User: The target is arsenate reductase: MIVYGIPNCNTVKKAMTWLTDNGFKPEFHNFKKSGITAAKLHEWCAVFGWEKVLNKKGTTWRTLSPEQQAAVVDEESAVQLLLETTSAIKRPIVEVDDKAVLISFDEAQYQSVLK
The starting nanobody is: QVQLVESGGGLVQAGGSLRLSCAASGRTSSLKIMGWFRQAQGKEREFVATIAWTRGKIYYTNSVKGRFTISRDDATNTVYLQMNSLKPEDTAIYYCAATTFYYRGEYLEPDEMDYWGQGTQVTVSS

A model of the two together, with the target as the first chain:
Amino acid sequence: MIVYGIPNCNTVKKAMTWLTDNGFKPEFHNFKKSGITAAKLHEWCAVFGWEKVLNKKGTTWRTLSPEQQAAVVDEESAVQLLLETTSAIKRPIVEVDDKAVLISFDEAQYQSVLK
Amino acid sequence: QVQLVESGGGLVQAGGSLRLSCAASGRTSSLKIMGWFRQAQGKEREFVATIAWTRGKIYYTNSVKGRFTISRDDATNTVYLQMNSLKPEDTAIYYCAATTFYYRGEYLEPDEMDYWGQGTQVTVSS
């Protein structure tokens, strides 16, 4: 089990704590340390949709220029932005056996999917 | 919660050796990785060495490989840093640190640590 995100994010910490408390042994992938590949981002967009993987509700998106925002219109343009700006990736992403199964944190959704 | 207490710092001449100790106490069963960071005057805190509690996997920053050795004592929850062939650029405050999660990669970032010691000064004179 791999959890992707940034450390010291409240949502990421809640997810990691819940997983540990429920007997899972997650390994954490830190975007700021290791980045992310285009291939992985495309896998996540195939599972969740690129509009869900791109966090348009956060400060990172809102600080982009109108031109930068307008350039993001599909999966390919979203992936190019996220490669340059990993802080705009919706987090955490939870993978089990190299397959994305959860995005963000919702305790009921985690219980439904993992138990 | 976990407390980390460092000891063993001091003043040493270049080429000398020091051994740092870090004793962990409290809820130590949750710890996954322990190690050492350092902060030189006017610089950011940087990774030095870590040891994973499970499987004992060890990582070093490149500038200390072959000179520093990290080890642990499971009975006492203590981690050691044997520092040999010390250089003036090794002068820093050395911090013990620990985390309750496993992280991917060969090094850890300061923001990945859950607990910090108070630090111990190591000064290497020319």
Where do they meet?

Model: The site spans the target's strand residues I2, Y4 and E27 to N30, helix residues V12, K13, M16 and K33, and loop residues P7, K25 and P26. The nanobody, numbered sequentially along its chain, binds through CDR3: Y102 and R104 form backbone hydrogen bonds with target F28, while E112 makes a salt bridge with target K33. All structures and outcomes here are computed, and none is backed by experiment.

User: What happens with F101W, L108W and E109S together in CDR3?

Model: The modelled interface deteriorates. Originally F101 rests on target M16, E109 lies against target K33, and L108 only grazes that lysine. The new design has no reliable pose, and no single swap can be blamed.

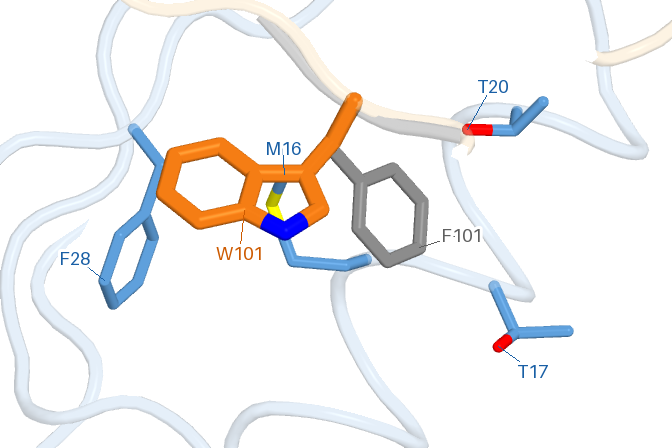
F101W, overlaid on the earlier pose near M16, T17, T20 and F28, with the old side chain gray, the new one orange and target residues blue. Each close-up shows one of several predicted models, with close polar atoms joined by dashes; the description keeps to bonds found in a majority of the models.

User: And Y107D on the starting design?

Model: Again the modelled interface deteriorates. Y107 packs against target K33 and hydrogen-bonds to it through the backbone. Aspartate might seem a natural partner for lysine, but its placement is too uncertain to explain the result.

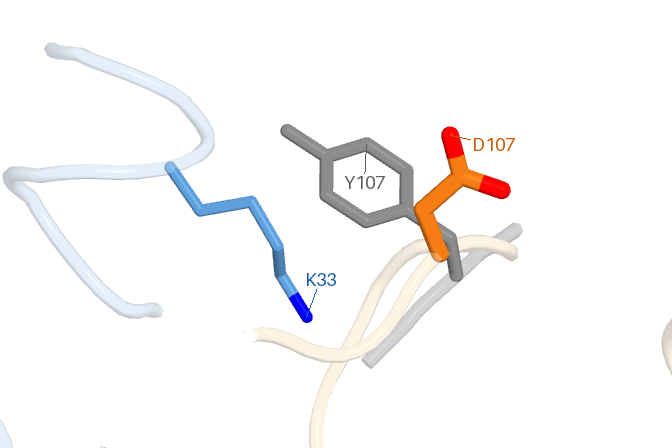
Y107D beside target K33.

User: What about F101W alone?

Model: The modelled interface improves greatly, making this the running best. Where phenylalanine reaches only M16, tryptophan contacts target P7, V12, K13, M16 and F28, although binder E112 loses touch with P7. The larger ring probably fills this mostly nonpolar patch more completely. The earlier setback therefore seems to involve one or both accompanying swaps.

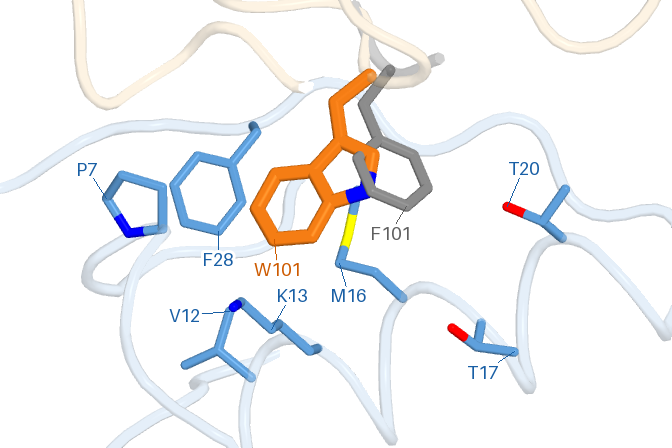
F101W among target P7, V12, K13, M16 and F28.

User: With W101 in place, what does Y107E do?

Model: The modelled interface is essentially unchanged, so Y107 stays. Glutamate keeps the backbone hydrogen bond to target K33 but loses the packing, suggesting that the ring is dispensable in this design.

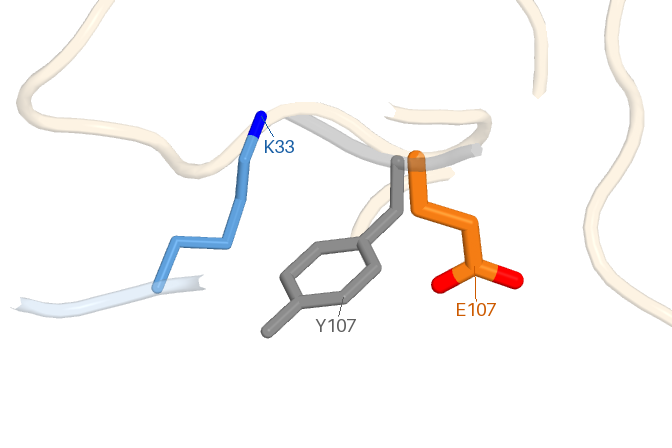
Y107E next to target K33.

User: How does E109L fare?

Model: It improves the modelled interface and joins the running best. Both side chains pack against target K33, and the glutamate makes no salt bridge there. Leucine may simply be a better match for the lysine's hydrocarbon stem.

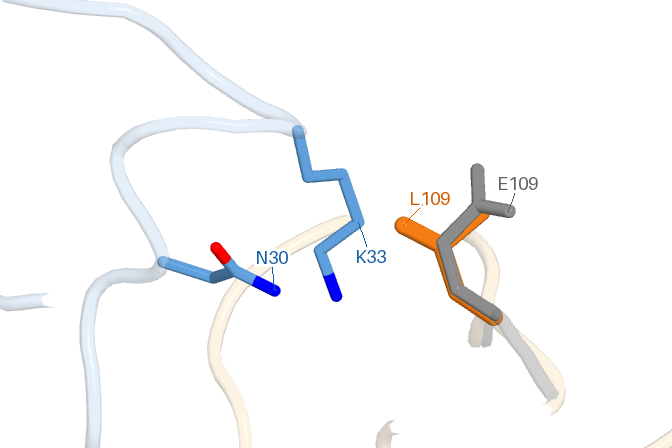
E109L near target N30 and K33.

User: What about G105D, also in CDR3?

Model: The modelled interface deteriorates. Glycine has no stable target contact, whereas aspartate packs and forms a salt bridge with target K33 and hydrogen-bonds to target S34. However, binder R104 loses its backbone bond to K33, and binder Y103 comes off target P7. The loop may need glycine's flexibility to keep those contacts.

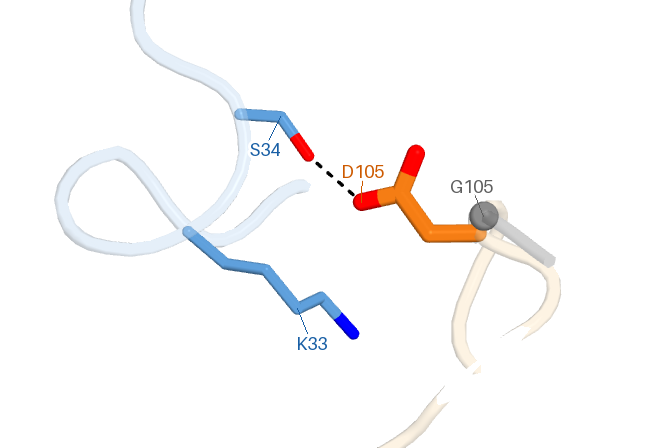
G105D with target K33 and S34.

User: And L109I?

Model: The modelled interface holds steady, and leucine remains. Isoleucine lies against target K33 just as leucine does, so either branching pattern appears to fit.

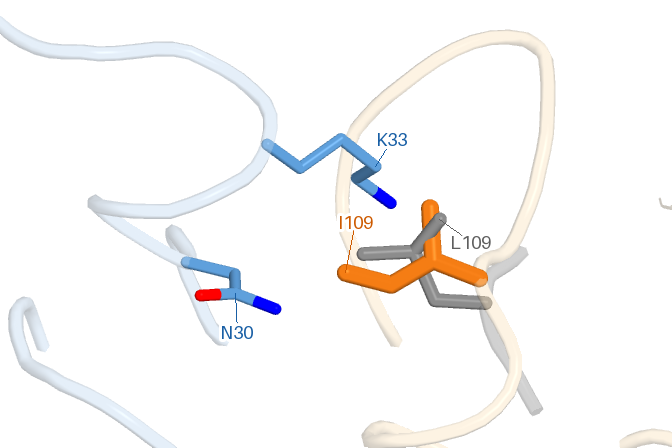
L109I near target N30 and K33.

User: What does K32A do in the binder's CDR1?

Model: Here the modelled interface improves, and the running best takes on A32. Neither lysine nor alanine touches the target consistently, so the contacts do not explain the gain.

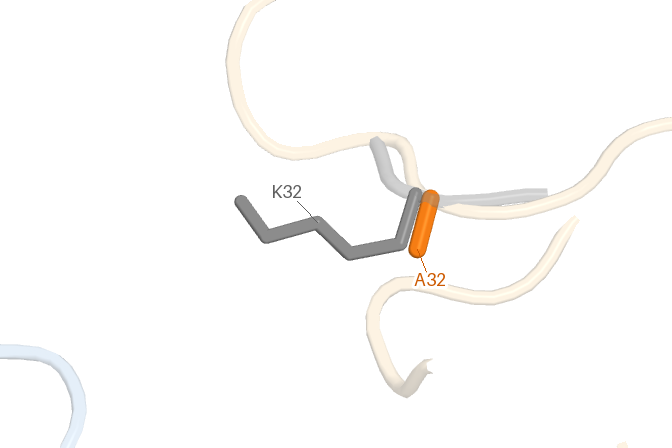
Binder K32A, with no target residue close enough to draw.

User: How about M113L in CDR3?

Model: It leaves the modelled interface about the same and is not kept. Both side chains are nonpolar, and neither has a lasting target contact.

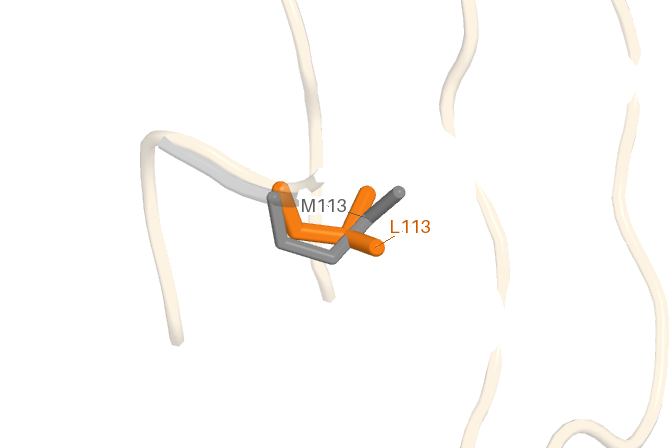
M113L, with no target residue nearby to show.

User: And W53L in CDR2?

Model: There is no real change in the modelled interface, so W53 stays. Neither the large ring nor the smaller leucine engages the target steadily.

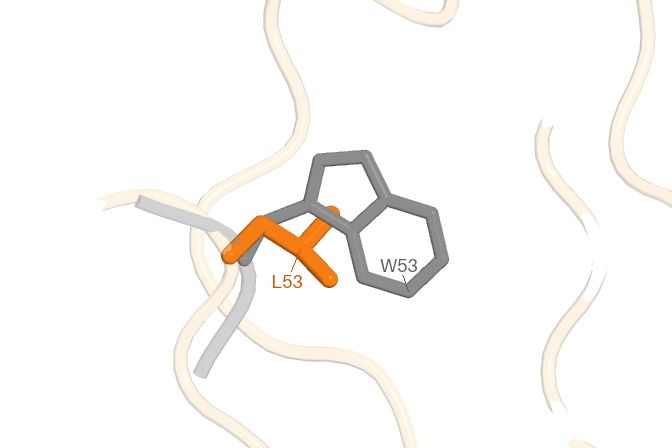
W53L, with no target residue within drawing range.

User: What if A52V and T54D in CDR2 come together with M113L?

Model: The modelled interface improves, and all three enter the running best. None of the old residues holds a steady target contact, nor does V52 or L113. D54, however, forms a salt bridge with target K25, and binder Y102 now packs against that lysine too. The charge pair is a plausible cause, and M113L alone made little difference, but this design cannot separate the contributions.

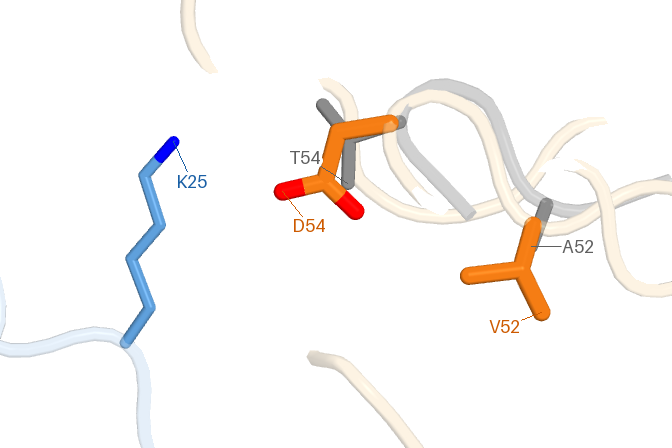
T54D and A52V with target K25.

User: What happens with L109W?

Model: With this swap the modelled interface deteriorates. Tryptophan extends leucine's packing on target K33 to target K32, but binder R104 loses its backbone bond to K33. The bulky ring may shift the loop at a position that accommodates leucine or isoleucine.

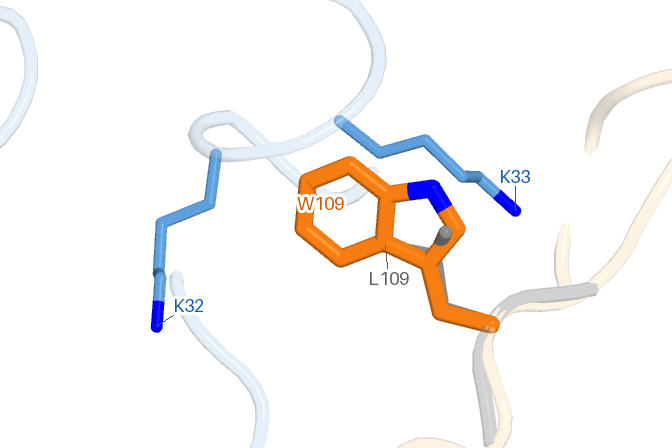
L109W beside target K32 and K33.

User: And Y102T?

Model: The modelled interface deteriorates sharply. Threonine preserves the backbone bond to target F28 but loses tyrosine's packing on target K25. Binder R104 also gives up its salt bridge with target E27, which the running best has, while gaining contact with target H29. The tyrosine ring probably both covers K25 and helps position the arginine.

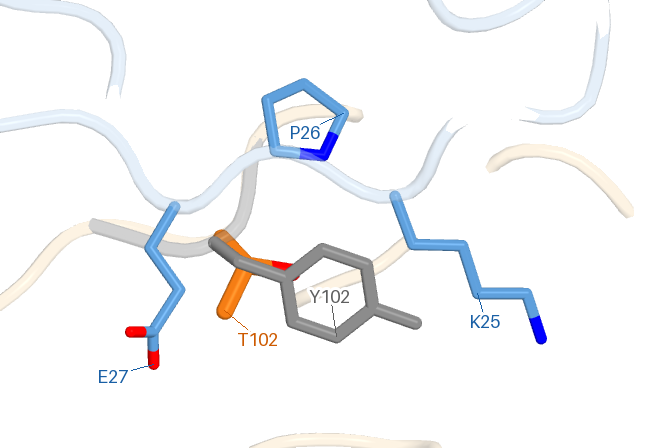
Y102T near target K25, P26 and E27.

User: How does R104F do?

Model: It causes a large deterioration in the modelled interface. Arginine packs on target I2, E27 and F28 and pairs its charge with E27. Phenylalanine keeps the backbone bonds to F28 and K33 and packs on I2, E27 and H29, but cannot form the salt bridge. Binder Y102 also leaves target K25. Bulk alone appears insufficient here.

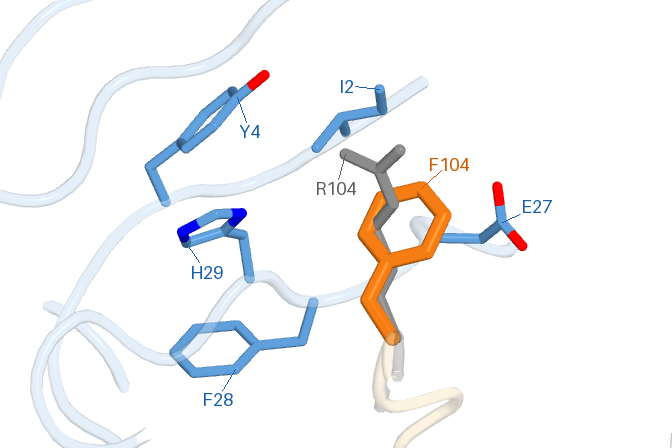
R104F among target I2, Y4, E27, F28 and H29.

User: What about Y102E?

Model: The modelled interface deteriorates. The backbone bond to target F28 survives, but glutamate loses the packing on target K25 and puts a negative charge near target E27, where repulsion is likely. As with threonine, the salt bridge from binder R104 to E27 disappears, supporting a shared role for the missing ring.

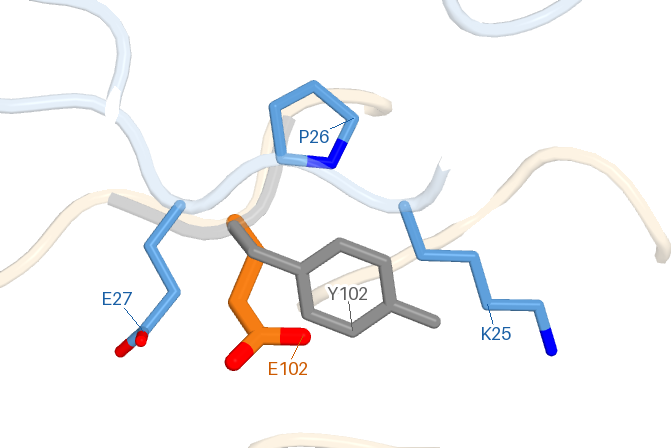
Y102E near target K25, P26 and E27.

User: And R104G?

Model: The modelled interface deteriorates greatly. Glycine retains both backbone bonds, to target F28 and K33, but loses arginine's packing and its salt bridge to target E27. Both replacements at this position lack that bridge, which suggests the positive charge matters.

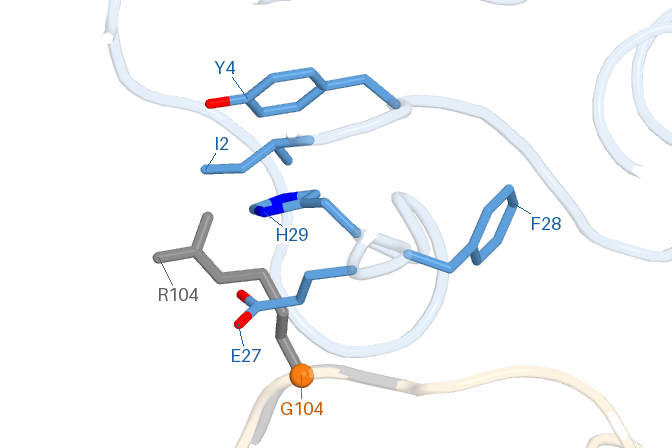
R104G with target I2, Y4, E27, F28 and H29.

User: Which design is best overall?

Model: It carries K32A, A52V, T54D, F101W, E109L and M113L. Its modelled interface is greatly improved over the start and is predicted with confidence.

Its sequence is: QVQLVESGGGLVQAGGSLRLSCAASGRTSSLAIMGWFRQAQGKEREFVATIVWDRGKIYYTNSVKGRFTISRDDATNTVYLQMNSLKPEDTAIYYCAATTWYYRGEYLLPDELDYWGQGTQVTVSS

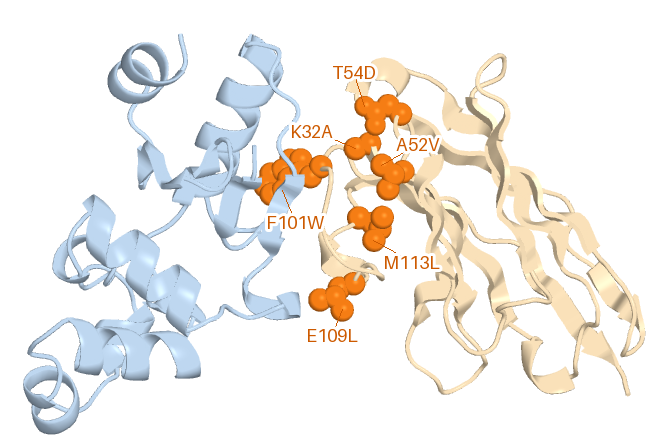
The final complex, with the target pale blue, the binder pale orange and side chains that differ from the start as orange spheres.

User: What does this target want from a binder?

Model: The predictions favor a CDR3 that hydrogen-bonds along the target strand at F28, with tryptophan at 101 covering the patch around target V12 and M16. They favor tyrosine at 102 against target K25 and arginine at 104 paired with target E27, alongside Y103 on target P7 and F28.

Around target K33, they favor a medium-sized nonpolar residue at 109 and glycine at 105, with Y107 and E112 completing the contacts. Aspartate at 54 may help by pairing with target K25, and alanine at binder position 32 is preferred for reasons that remain unclear.

They argue against removing the ring at 102 or the arginine at 104, and against aspartate at 105 or tryptophan at 109, whose added contacts come at the expense of the backbone bond from R104 to target K33. Aspartate at 107 also fares poorly in the starting design.